# Side-chain changes in an antibody Fv against 6-carboxy-5,6,7,8-tetrahydropterin synthase

A loop proline, with a tyrosine beside it, was the most distinctive residue of this site on 6-carboxy-5,6,7,8-tetrahydropterin synthase from Prevotellaceae. Binding was never measured, and all structures and outcomes here were computed by a model.

Target sequence: MIYCVSKRMEISAAHRLSLSYESKCQSLHGHNWIITVYLFKKDKLNADGMVFDFTHIKKAIHDRLDHAYINDVVPYNPTAENIARWVVNQFDECYKAEVRESEGNVALAIDETKIVGIENLVM

Starting Fv: VH: QVQLQQWGAGLLKPSETLSLTCAVYGGSLGHHPKSWIRQPPGKGLEWIGEILHSGGKYYNPSLKSRVTMSVDTSKNQFSLKVSSVTAADTAVYFCARDEQDGFAGDVWGKGTTVTVSS VL: QSVLTQPPSASGTPGQRVSISCSGSSSNGGIFMVWWYQQLPGTAPKLLIFRNDDKPSGVPDRFSGSKSGTSASLAISGLRSEDEADYYCAAFLVDTDEWVFGTGTKVTVL

Backbone model:
């Protein structure tokens, strides 16, 4: 049995990008971000019958980023793609994260190493 | 303030498993990142891995296949295992905890010398 | 495999300014954030600078960090004999999800 769970979180946060070219994104600016995480377990749930506790997901992602300057939390250039990568790495069970920066601007990160042999089932 | 005490076997034979433990005093293990770093004799620092505040893990890619890290919140401790050791694993091993978001290492243990016989 | 390169040594007389560079390949086309550590002989490393130019409480004002492009610098103004130590930079490399220490710089006070 494969068990999958997802959690959608809304945050308000600012960031600033470092780029090789001049851009308005190099100045401090904010977004209303939507972050969706996807976690799975194969065969066995944890001792409490869960893939992962949704309240611990909220504490690790939402509560650290909401009303924050993302550059103080993420130790590299906080593009939408890199924030999605940072989110996937917060939990061993997390294989996919979706980061919506604004309406129509969405980045995905998928850790292929976590889903070897089940890519066409969970992607 | 917050202090880290570390212990474990200091002399190993090739192919054995290195096992070290780090205990946190004067504060909690909590949602702080926890790291292991080593330093071979007369050489620079090498990062081994990190357990994030969230429970996720990062590993030095060259060591990942041999490294296991764990946390025991009830004992306020975290641990390192390195399997199949060789003389190249001879080093001083440090545990560290980060008081601030981001990288670990504003509080360090005093180090444990591990020697792997040749 | 990415490497953070530092000069192997630096020296100065008391009162001088010493600068230590840290350079490496960029991670995903960008600029990295750099941490700096001091290691006195026979001791564990101590954090001096985090996120390029921030200091923990208790770090003397004579230590400062800066970054330009893919290169970072630690500066020690008003060099003192107690500053004789090994200094390491560190960064998180996003493409490989790893922390990497620099090669280290031995500072000698003459």
């Amino acid at each position: 049995m494969i068990y999958c769970v997802s959690k959608r979180m809304e945050i308000s946060a600012a960031h600033r990008l470092s780029l090789s070219y001049e851009s308005k994104c190099q100045s401090l600016h904010g977004h209303n971000w939507i972050i969706t995480v996807y976690l799975f377990k194969k065969d066995k749930l944890n001792a409490d019958g869960m893939v992962f506790d949704f309240t611990h997901i909220k504490k690790a992602i939402h509560d650290r980023l909401d009303h924050a300057y993302i550059n103080d939390v993420v130790p590299y250039n906080p593009t939408a793609e890199n924030i999605a990568r940072w989110v996937v790495n917060q939990f061993d069970e997390c294989y996919k994260a979706e980061v919506r920066e604004s309406e129509g601007n969405v980045a995905l990160a998928i850790d292929e190493t976590k889903i070897v042999g089940i890519e066409n089932l969970v992607m | 303030q917050v202090q880290l005490q570390q212990w474990g076997a200091g002399l190993l034979k090739p192919s054995e498993t290195l096992s070290l433990t780090c205990a946190v005093y004067g504060g909690s293990l909590g949602h702080h990142p926890k790291s292991w770093i080593r330093q071979p004799p007369g050489k620079g620092l090498e990062w081994i891995g990190e357990i994030l505040h969230s429970g996720g893990k990062y590993y030095n890619p060259s060591l990942k296949s041999r490294v296991t890290m764990s946390v025991d919140t009830s004992k306020n401790q975290f641990s390192l295992k390195v399997s199949s050791v060789t003389a190249a694993d001879t080093a001083v091993y440090f545990c560290a905890r980060d008081e601030q978001d981001g990288f670990a290492g504003d509080v360090w243990g005093k180090g444990t010398t591990v020697t792997v016989s040749s | 495999q990415s490497v953070l390169t530092q000069p192997p040594s630096a020296s100065g007389t008391p009162g001088q300014r010493v600068s230590i560079s840290c350079s490496g390949s960029s991670s995903n086309g960008g600029i990295f954030m750099v941490w700096w550590y001091q290691q006195l002989p026979g001791t564990a490393p101590k954090l001096l600078i985090f996120r390029n130019d921030d200091k923990p409480s208790g770090v003397p004002d004579r230590f400062s960090g800066s970054k330009s492009g893919t290169s970072a610098s630690l500066a020690i103004s008003g060099l003192r004999s107690e500053d004789e130590a090994d200094y390491y930079c560190a960064a998180f490399l996003v493409d490989t999800d790893e922390w990497v220490f620099g090669t280290g710089t031995k500072v000698t006070v003459l």

Binder residues are marked heavy or light and numbered sequentially along each chain, without an antibody numbering scheme. In the starting model, the light chain covered target N71, D72, P75 and Y76 and reached target R85. The heavy chain met target K59, A60 and R64 and the stretch from N89 to D92. Each variant was made from the reference, meaning the best design so far, and compared with it.

1. Light R51T made predicted binding much weaker. In the starting design, this CDR-L2 arginine lay against target D72 and formed a salt bridge with it. With threonine, the Fv could not be placed reliably on the target, leaving no new contacts to interpret. A short, neutral side chain probably could not span the gap that arginine had crossed. The starting design remained the reference.

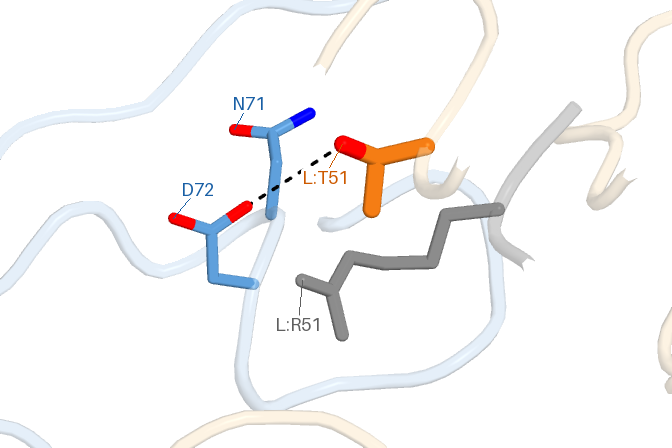
Light R51T beside target N71 and D72, with the old side chain in gray, the new one in orange and the target's residues in blue. Here and below, any dashes link polar atoms that lie close in one sampled model; some don't hold up in repeat predictions, and the text doesn't count them.

2. With light F92I, computed binding went down sharply. The CDR-L3 phenylalanine had rested against target P75 and Y76, and the variant gave no dependable model of the complex. Isoleucine is also hydrophobic, so the loss suggested that this loop needed the breadth or reach of a flat aromatic ring. Phenylalanine was retained.

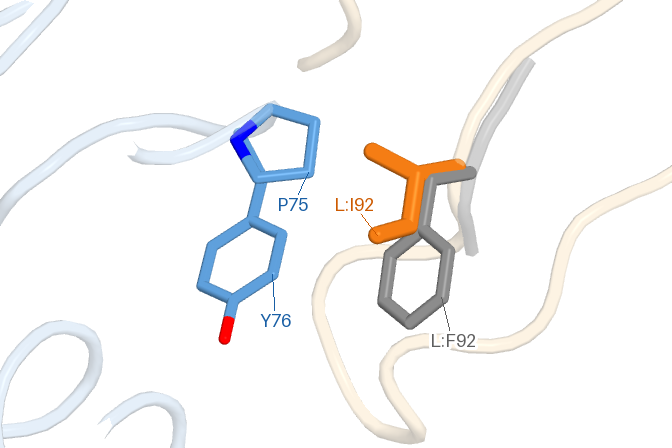
Light F92I beside target P75 and Y76, with the variant superimposed on the earlier design's pose.

3. Light M33Y was predicted to strengthen binding greatly. The CDR-L1 methionine had touched target N71 and P75. Tyrosine kept those contacts and added hydrogen bonds to the side chain and backbone of N71. Nearby, light R51 lost its salt bridge to target D72 but gained hydrogen bonds to the backbone of target N71 and V74. Hydrogen bonds from heavy H31 to target K59 and from heavy S54 to the side chain of target Q90 also disappeared. Tyrosine plausibly suited this spot by offering a ring to the proline and a hydroxyl to the asparagine. This variant became the reference.

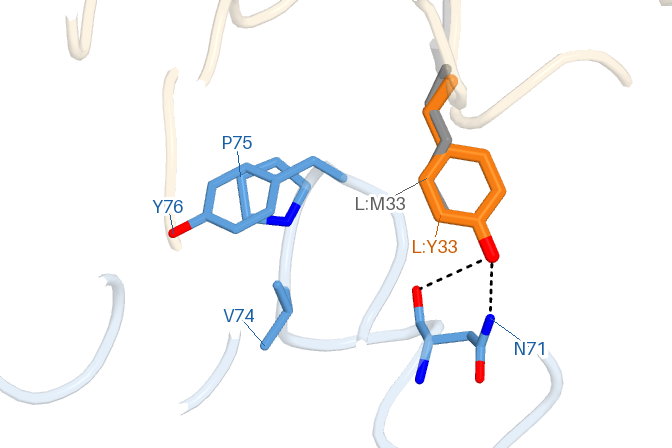
Light M33Y with target N71, V74, P75 and Y76.

4. Predicted affinity fell with light V94M. The CDR-L3 valine had sat against target Y76 while its backbone hydrogen-bonded to target R85. Methionine preserved both interactions and also reached target N82, so the contacts did not explain the decline. One possibility was that a long, flexible chain fitted less well than compact valine. The change was dropped.

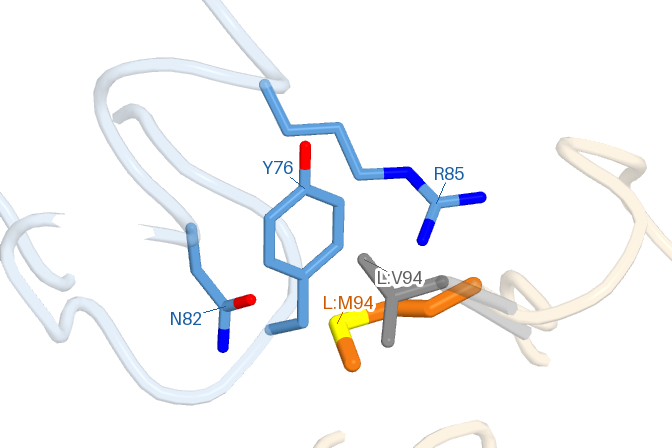
Light V94M with target Y76, N82 and R85.

5. Heavy G30S left computed binding about the same. Neither glycine nor serine at this CDR-H1 position made a lasting contact with the target, so the added hydroxyl apparently had no partner there. The reference kept glycine.

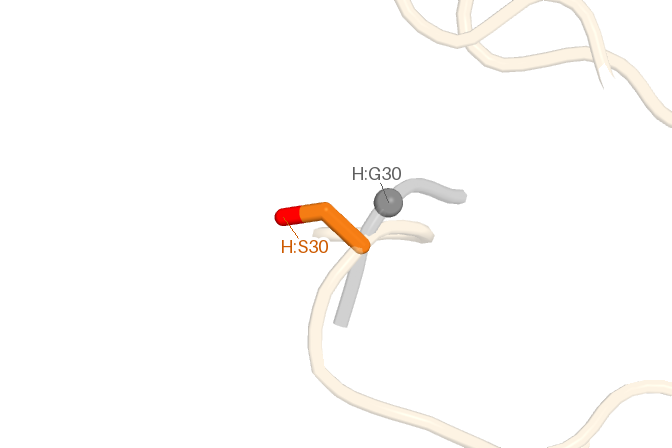
Heavy G30S, with no target residue near enough to be drawn.

6. Light Y33Q was predicted to weaken binding. Glutamine held on to the hydrogen bond with the backbone of target N71, but lost tyrosine's bond to that side chain and its packing against N71 and P75. Light W35 also lost touch with target P75. Light R51 regained its salt bridge to target D72 while giving up its bonds to the backbone of N71 and V74. A polar tip alone thus seemed insufficient, and the ring may have helped to seat its neighbours. Tyrosine stayed.

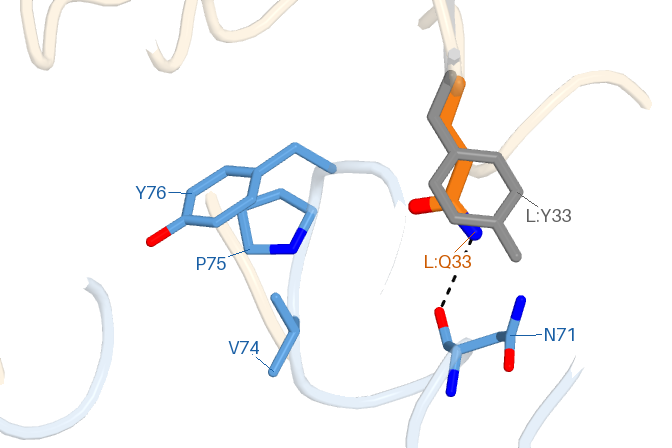
Light Y33Q with target N71, V74, P75 and Y76.

7. Computed binding went down with light V94D. Like valine, aspartate touched target Y76 and kept the backbone hydrogen bond to target R85, and it added a hydrogen bond to target N82. Elsewhere, packing was lost between heavy D101 and target R64 and between light Y33 and target N71. The new bond may not have repaid the cost of partly burying a charge. Together with the methionine variant, this suggested a preference for a small, nonpolar side chain, and valine was kept.

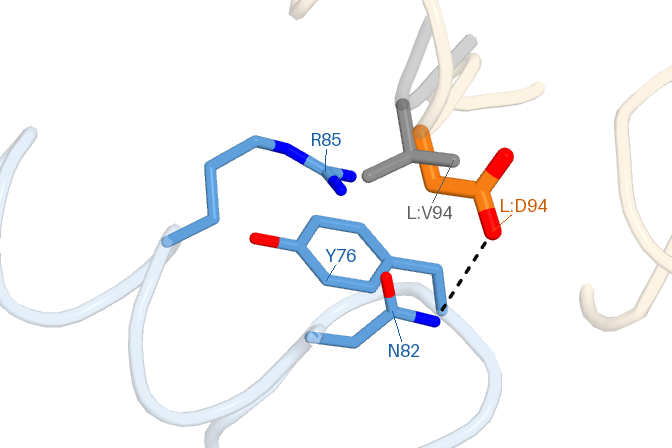
Light V94D with target Y76, N82 and R85.

8. With light R51N, predicted affinity fell steeply. In the reference, arginine lay against target D72 and hydrogen-bonded to the backbone of target N71, D72 and V74. The asparagine variant had no trustworthy bound arrangement. Asparagine can donate hydrogen bonds, but like threonine it lacks arginine's length and broad, charged end, which probably let one residue reach along that backbone. The reference was unchanged.

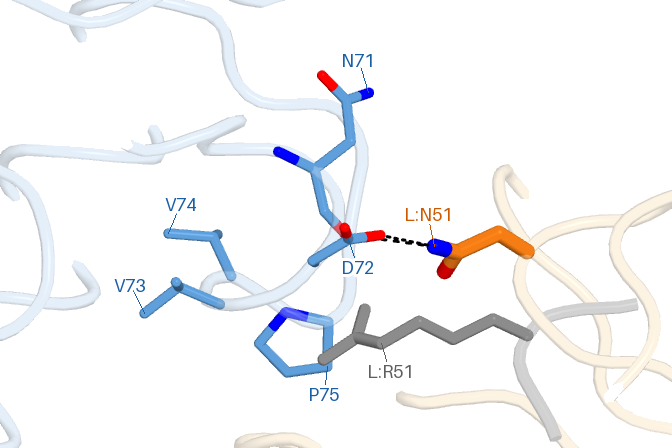
Light R51N beside the target stretch from N71 to P75.

9. Predicted binding was much weaker with heavy G56K. This CDR-H2 glycine had made a backbone-to-backbone hydrogen bond with target Q90. Lysine lost it, lay along target N89 to D92 and formed a salt bridge with D92, but also came close to the like charge of target K114. Heavy K57 lost its own bridge to D92, and heavy S54 and Y58 lost their packing on target Q90 and N89, respectively. Gains elsewhere, including a hydrogen bond from heavy Y58 to the backbone of target N89, did not compensate. Repulsion and a disturbed loop fit were plausible causes, and glycine was retained.

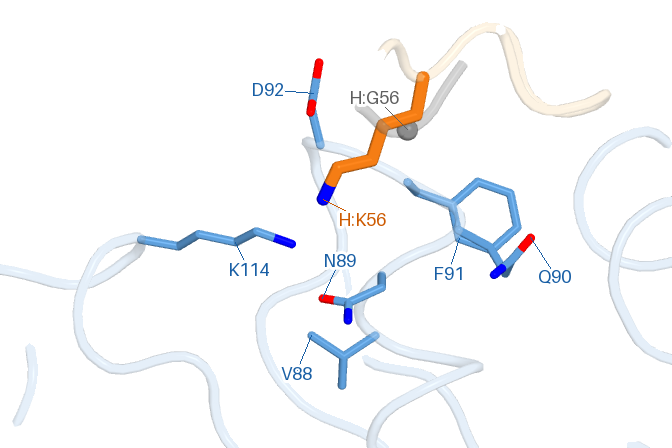
Heavy G56K with target V88, N89, Q90, F91, D92 and K114.

10. Predicted affinity rose with heavy Y58L. Leucine rested against target N89, as tyrosine had, and heavy L52 in the same CDR-H2 loop now touched N89 as well. The smaller aliphatic side chain may have allowed the loop to settle more closely against the end of the target helix. This variant became the reference, carrying light M33Y forward with it.

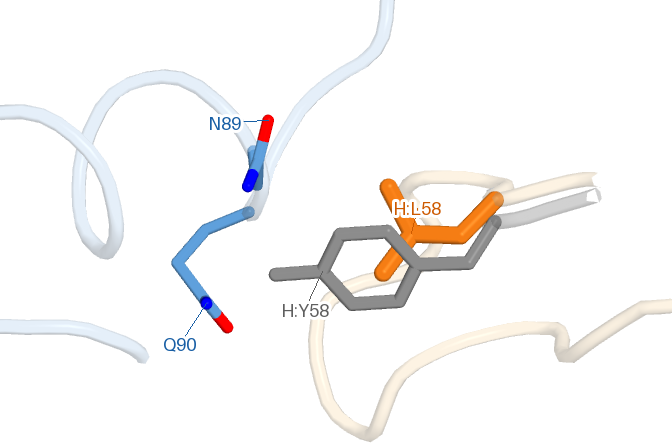
Heavy Y58L with target N89 and Q90.

11. Heavy G56K, made on the new reference, sent computed binding far down. Lysine again traded glycine's backbone bond with target Q90 for a salt bridge to target D92, close to target K114. It also touched target N89, Q90 and F91 and hydrogen-bonded to the N89 backbone. Although the light chain gained some contacts, heavy L52 came away from target N89 and Q90, and heavy K57 lost its backbone hydrogen bond to target D92. The penalty appeared with either residue at heavy position 58, which pointed to the lysine itself. The change was discarded.

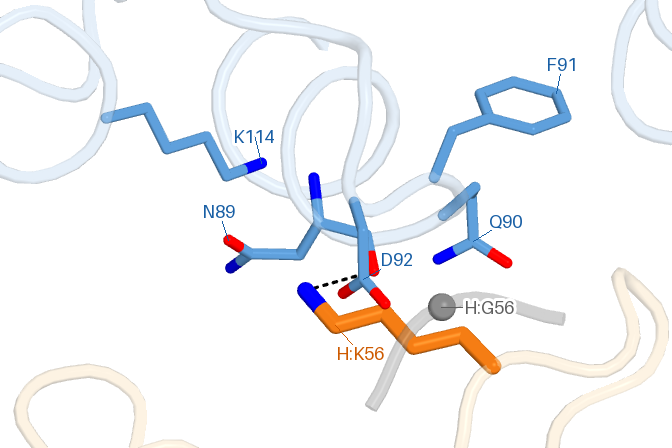
Heavy G56K with target N89, Q90, F91, D92 and K114.

12. Heavy H53L made little difference to predicted binding. In the reference, this CDR-H2 histidine simply leaned against target R64, and leucine did the same. That contact apparently needed no imidazole ring. Histidine stayed in the reference.

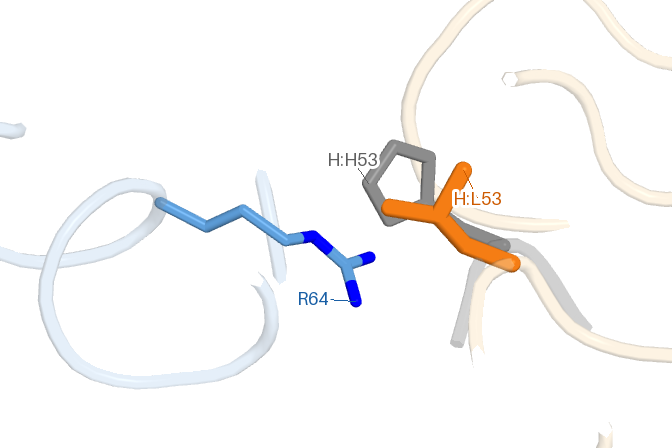
Heavy H53L beside target R64.

13. Light R51T, now made on the light M33Y/heavy Y58L reference, was predicted to weaken binding severely. Threonine made no persistent contact with the target, whereas arginine had lain against target D72 and bonded to the backbone of N71, D72 and V74. Arginine formed no salt bridge in this reference, so its value seemed to lie largely in reach and backbone hydrogen bonding. It was kept.

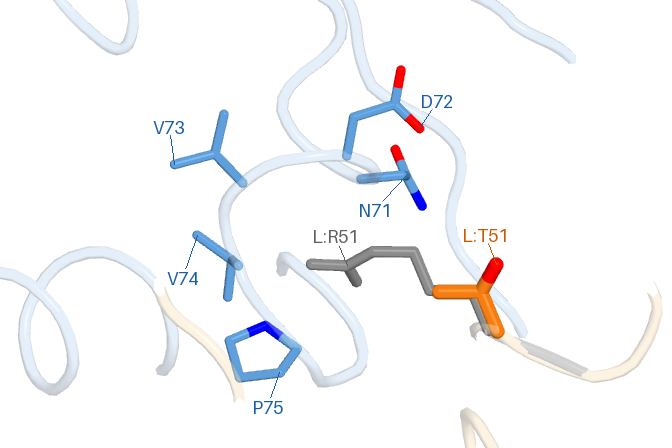
Light R51T beside the target stretch from N71 to P75.

14. Predicted affinity was essentially unchanged by heavy F103A. Despite its place in CDR-H3, the phenylalanine had not consistently touched the target, and neither did alanine. Removing a large ring therefore seemed to cost little where it had no target partner. The change was not carried forward.

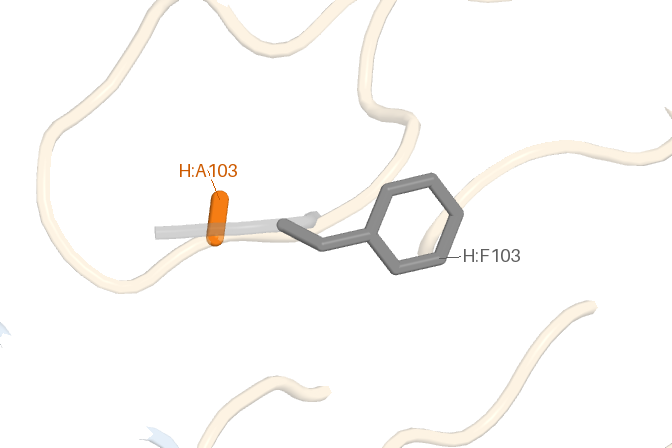
Heavy F103A, with the old binder superimposed on the new pose and no target residue near enough to be drawn.

15. Heavy L58H gave weaker predicted binding. Histidine kept leucine's contact with target N89 and added a hydrogen bond to its backbone. However, heavy L52 no longer touched N89, and light R51 lost its bond to the backbone of target V74. Both ring-bearing residues tried here fared worse than leucine and lacked the heavy L52 contact with N89, suggesting that the fit of the loop mattered more than an extra polar bond. Leucine remained.

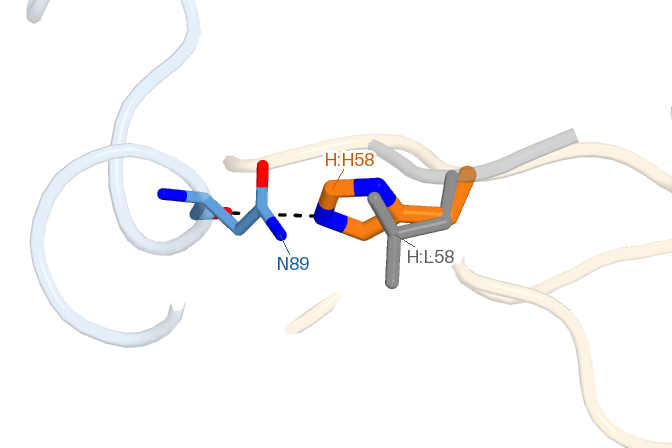
Heavy L58H beside target N89.

16. With heavy P33D, computed binding stayed roughly level. Neither proline nor aspartate at this CDR-H1 position held a stable contact with the target. Heavy H53 gained a hydrogen bond to target R64 without evident benefit, and the reference kept proline.

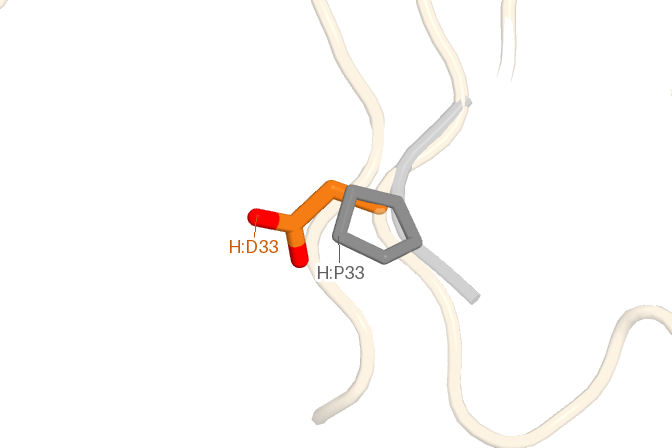
Heavy P33D, with no target residue near enough to be drawn.

The best design overall was light M33Y/heavy Y58L, from variant 10. Its predicted binding was much stronger than that of the starting Fv, and its interface was modelled with confidence.

Final Fv: VH: QVQLQQWGAGLLKPSETLSLTCAVYGGSLGHHPKSWIRQPPGKGLEWIGEILHSGGKLYNPSLKSRVTMSVDTSKNQFSLKVSSVTAADTAVYFCARDEQDGFAGDVWGKGTTVTVSS VL: QSVLTQPPSASGTPGQRVSISCSGSSSNGGIFYVWWYQQLPGTAPKLLIFRNDDKPSGVPDRFSGSKSGTSASLAISGLRSEDEADYYCAAFLVDTDEWVFGTGTKVTVL

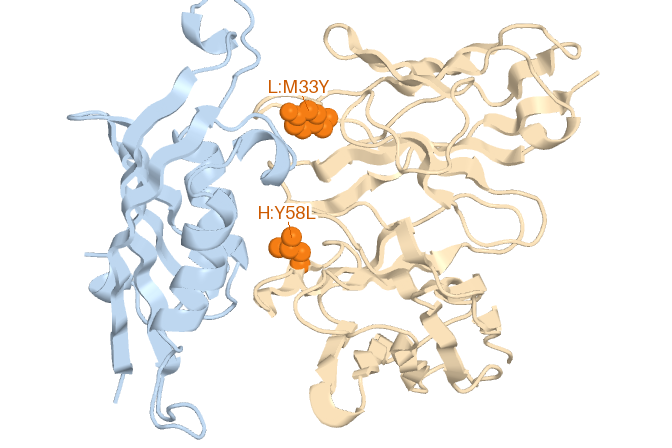
The whole final complex, with the target in pale blue, the binder in pale orange and the side chains from light M33Y/heavy Y58L as orange spheres.

Around target P75 and Y76, the predictions favored aromatic side chains. Tyrosine did best at light position 33, where it covered P75 and hydrogen-bonded to target N71, and phenylalanine far outdid isoleucine at light position 92. Light position 51 called for arginine, long enough to reach the backbone of target N71, D72 and V74, and light position 94 for compact, nonpolar valine. Light F32, W35 and W99 also lined this loop in the final model, and light D97 paired with target R85, although none of these was varied.

Along target N89 to D92, the predictions favored a close-fitting CDR-H2, with glycine at heavy position 56 and leucine at heavy position 58. Heavy L52, S54 and K57 supplied the surrounding contacts but were not tested. The changes tried at heavy positions 30, 33, 53 and 103 were tolerated without gain.

By these predictions, the choices to avoid were short side chains at light 51, loss of the ring at light 33 or 92, a longer or charged residue at light 94, lysine at heavy 56 near target K114, and a ring at heavy 58. A new hydrogen bond or salt bridge was a poor guide by itself, since several variants gained one while neighbouring contacts were lost and predicted affinity fell.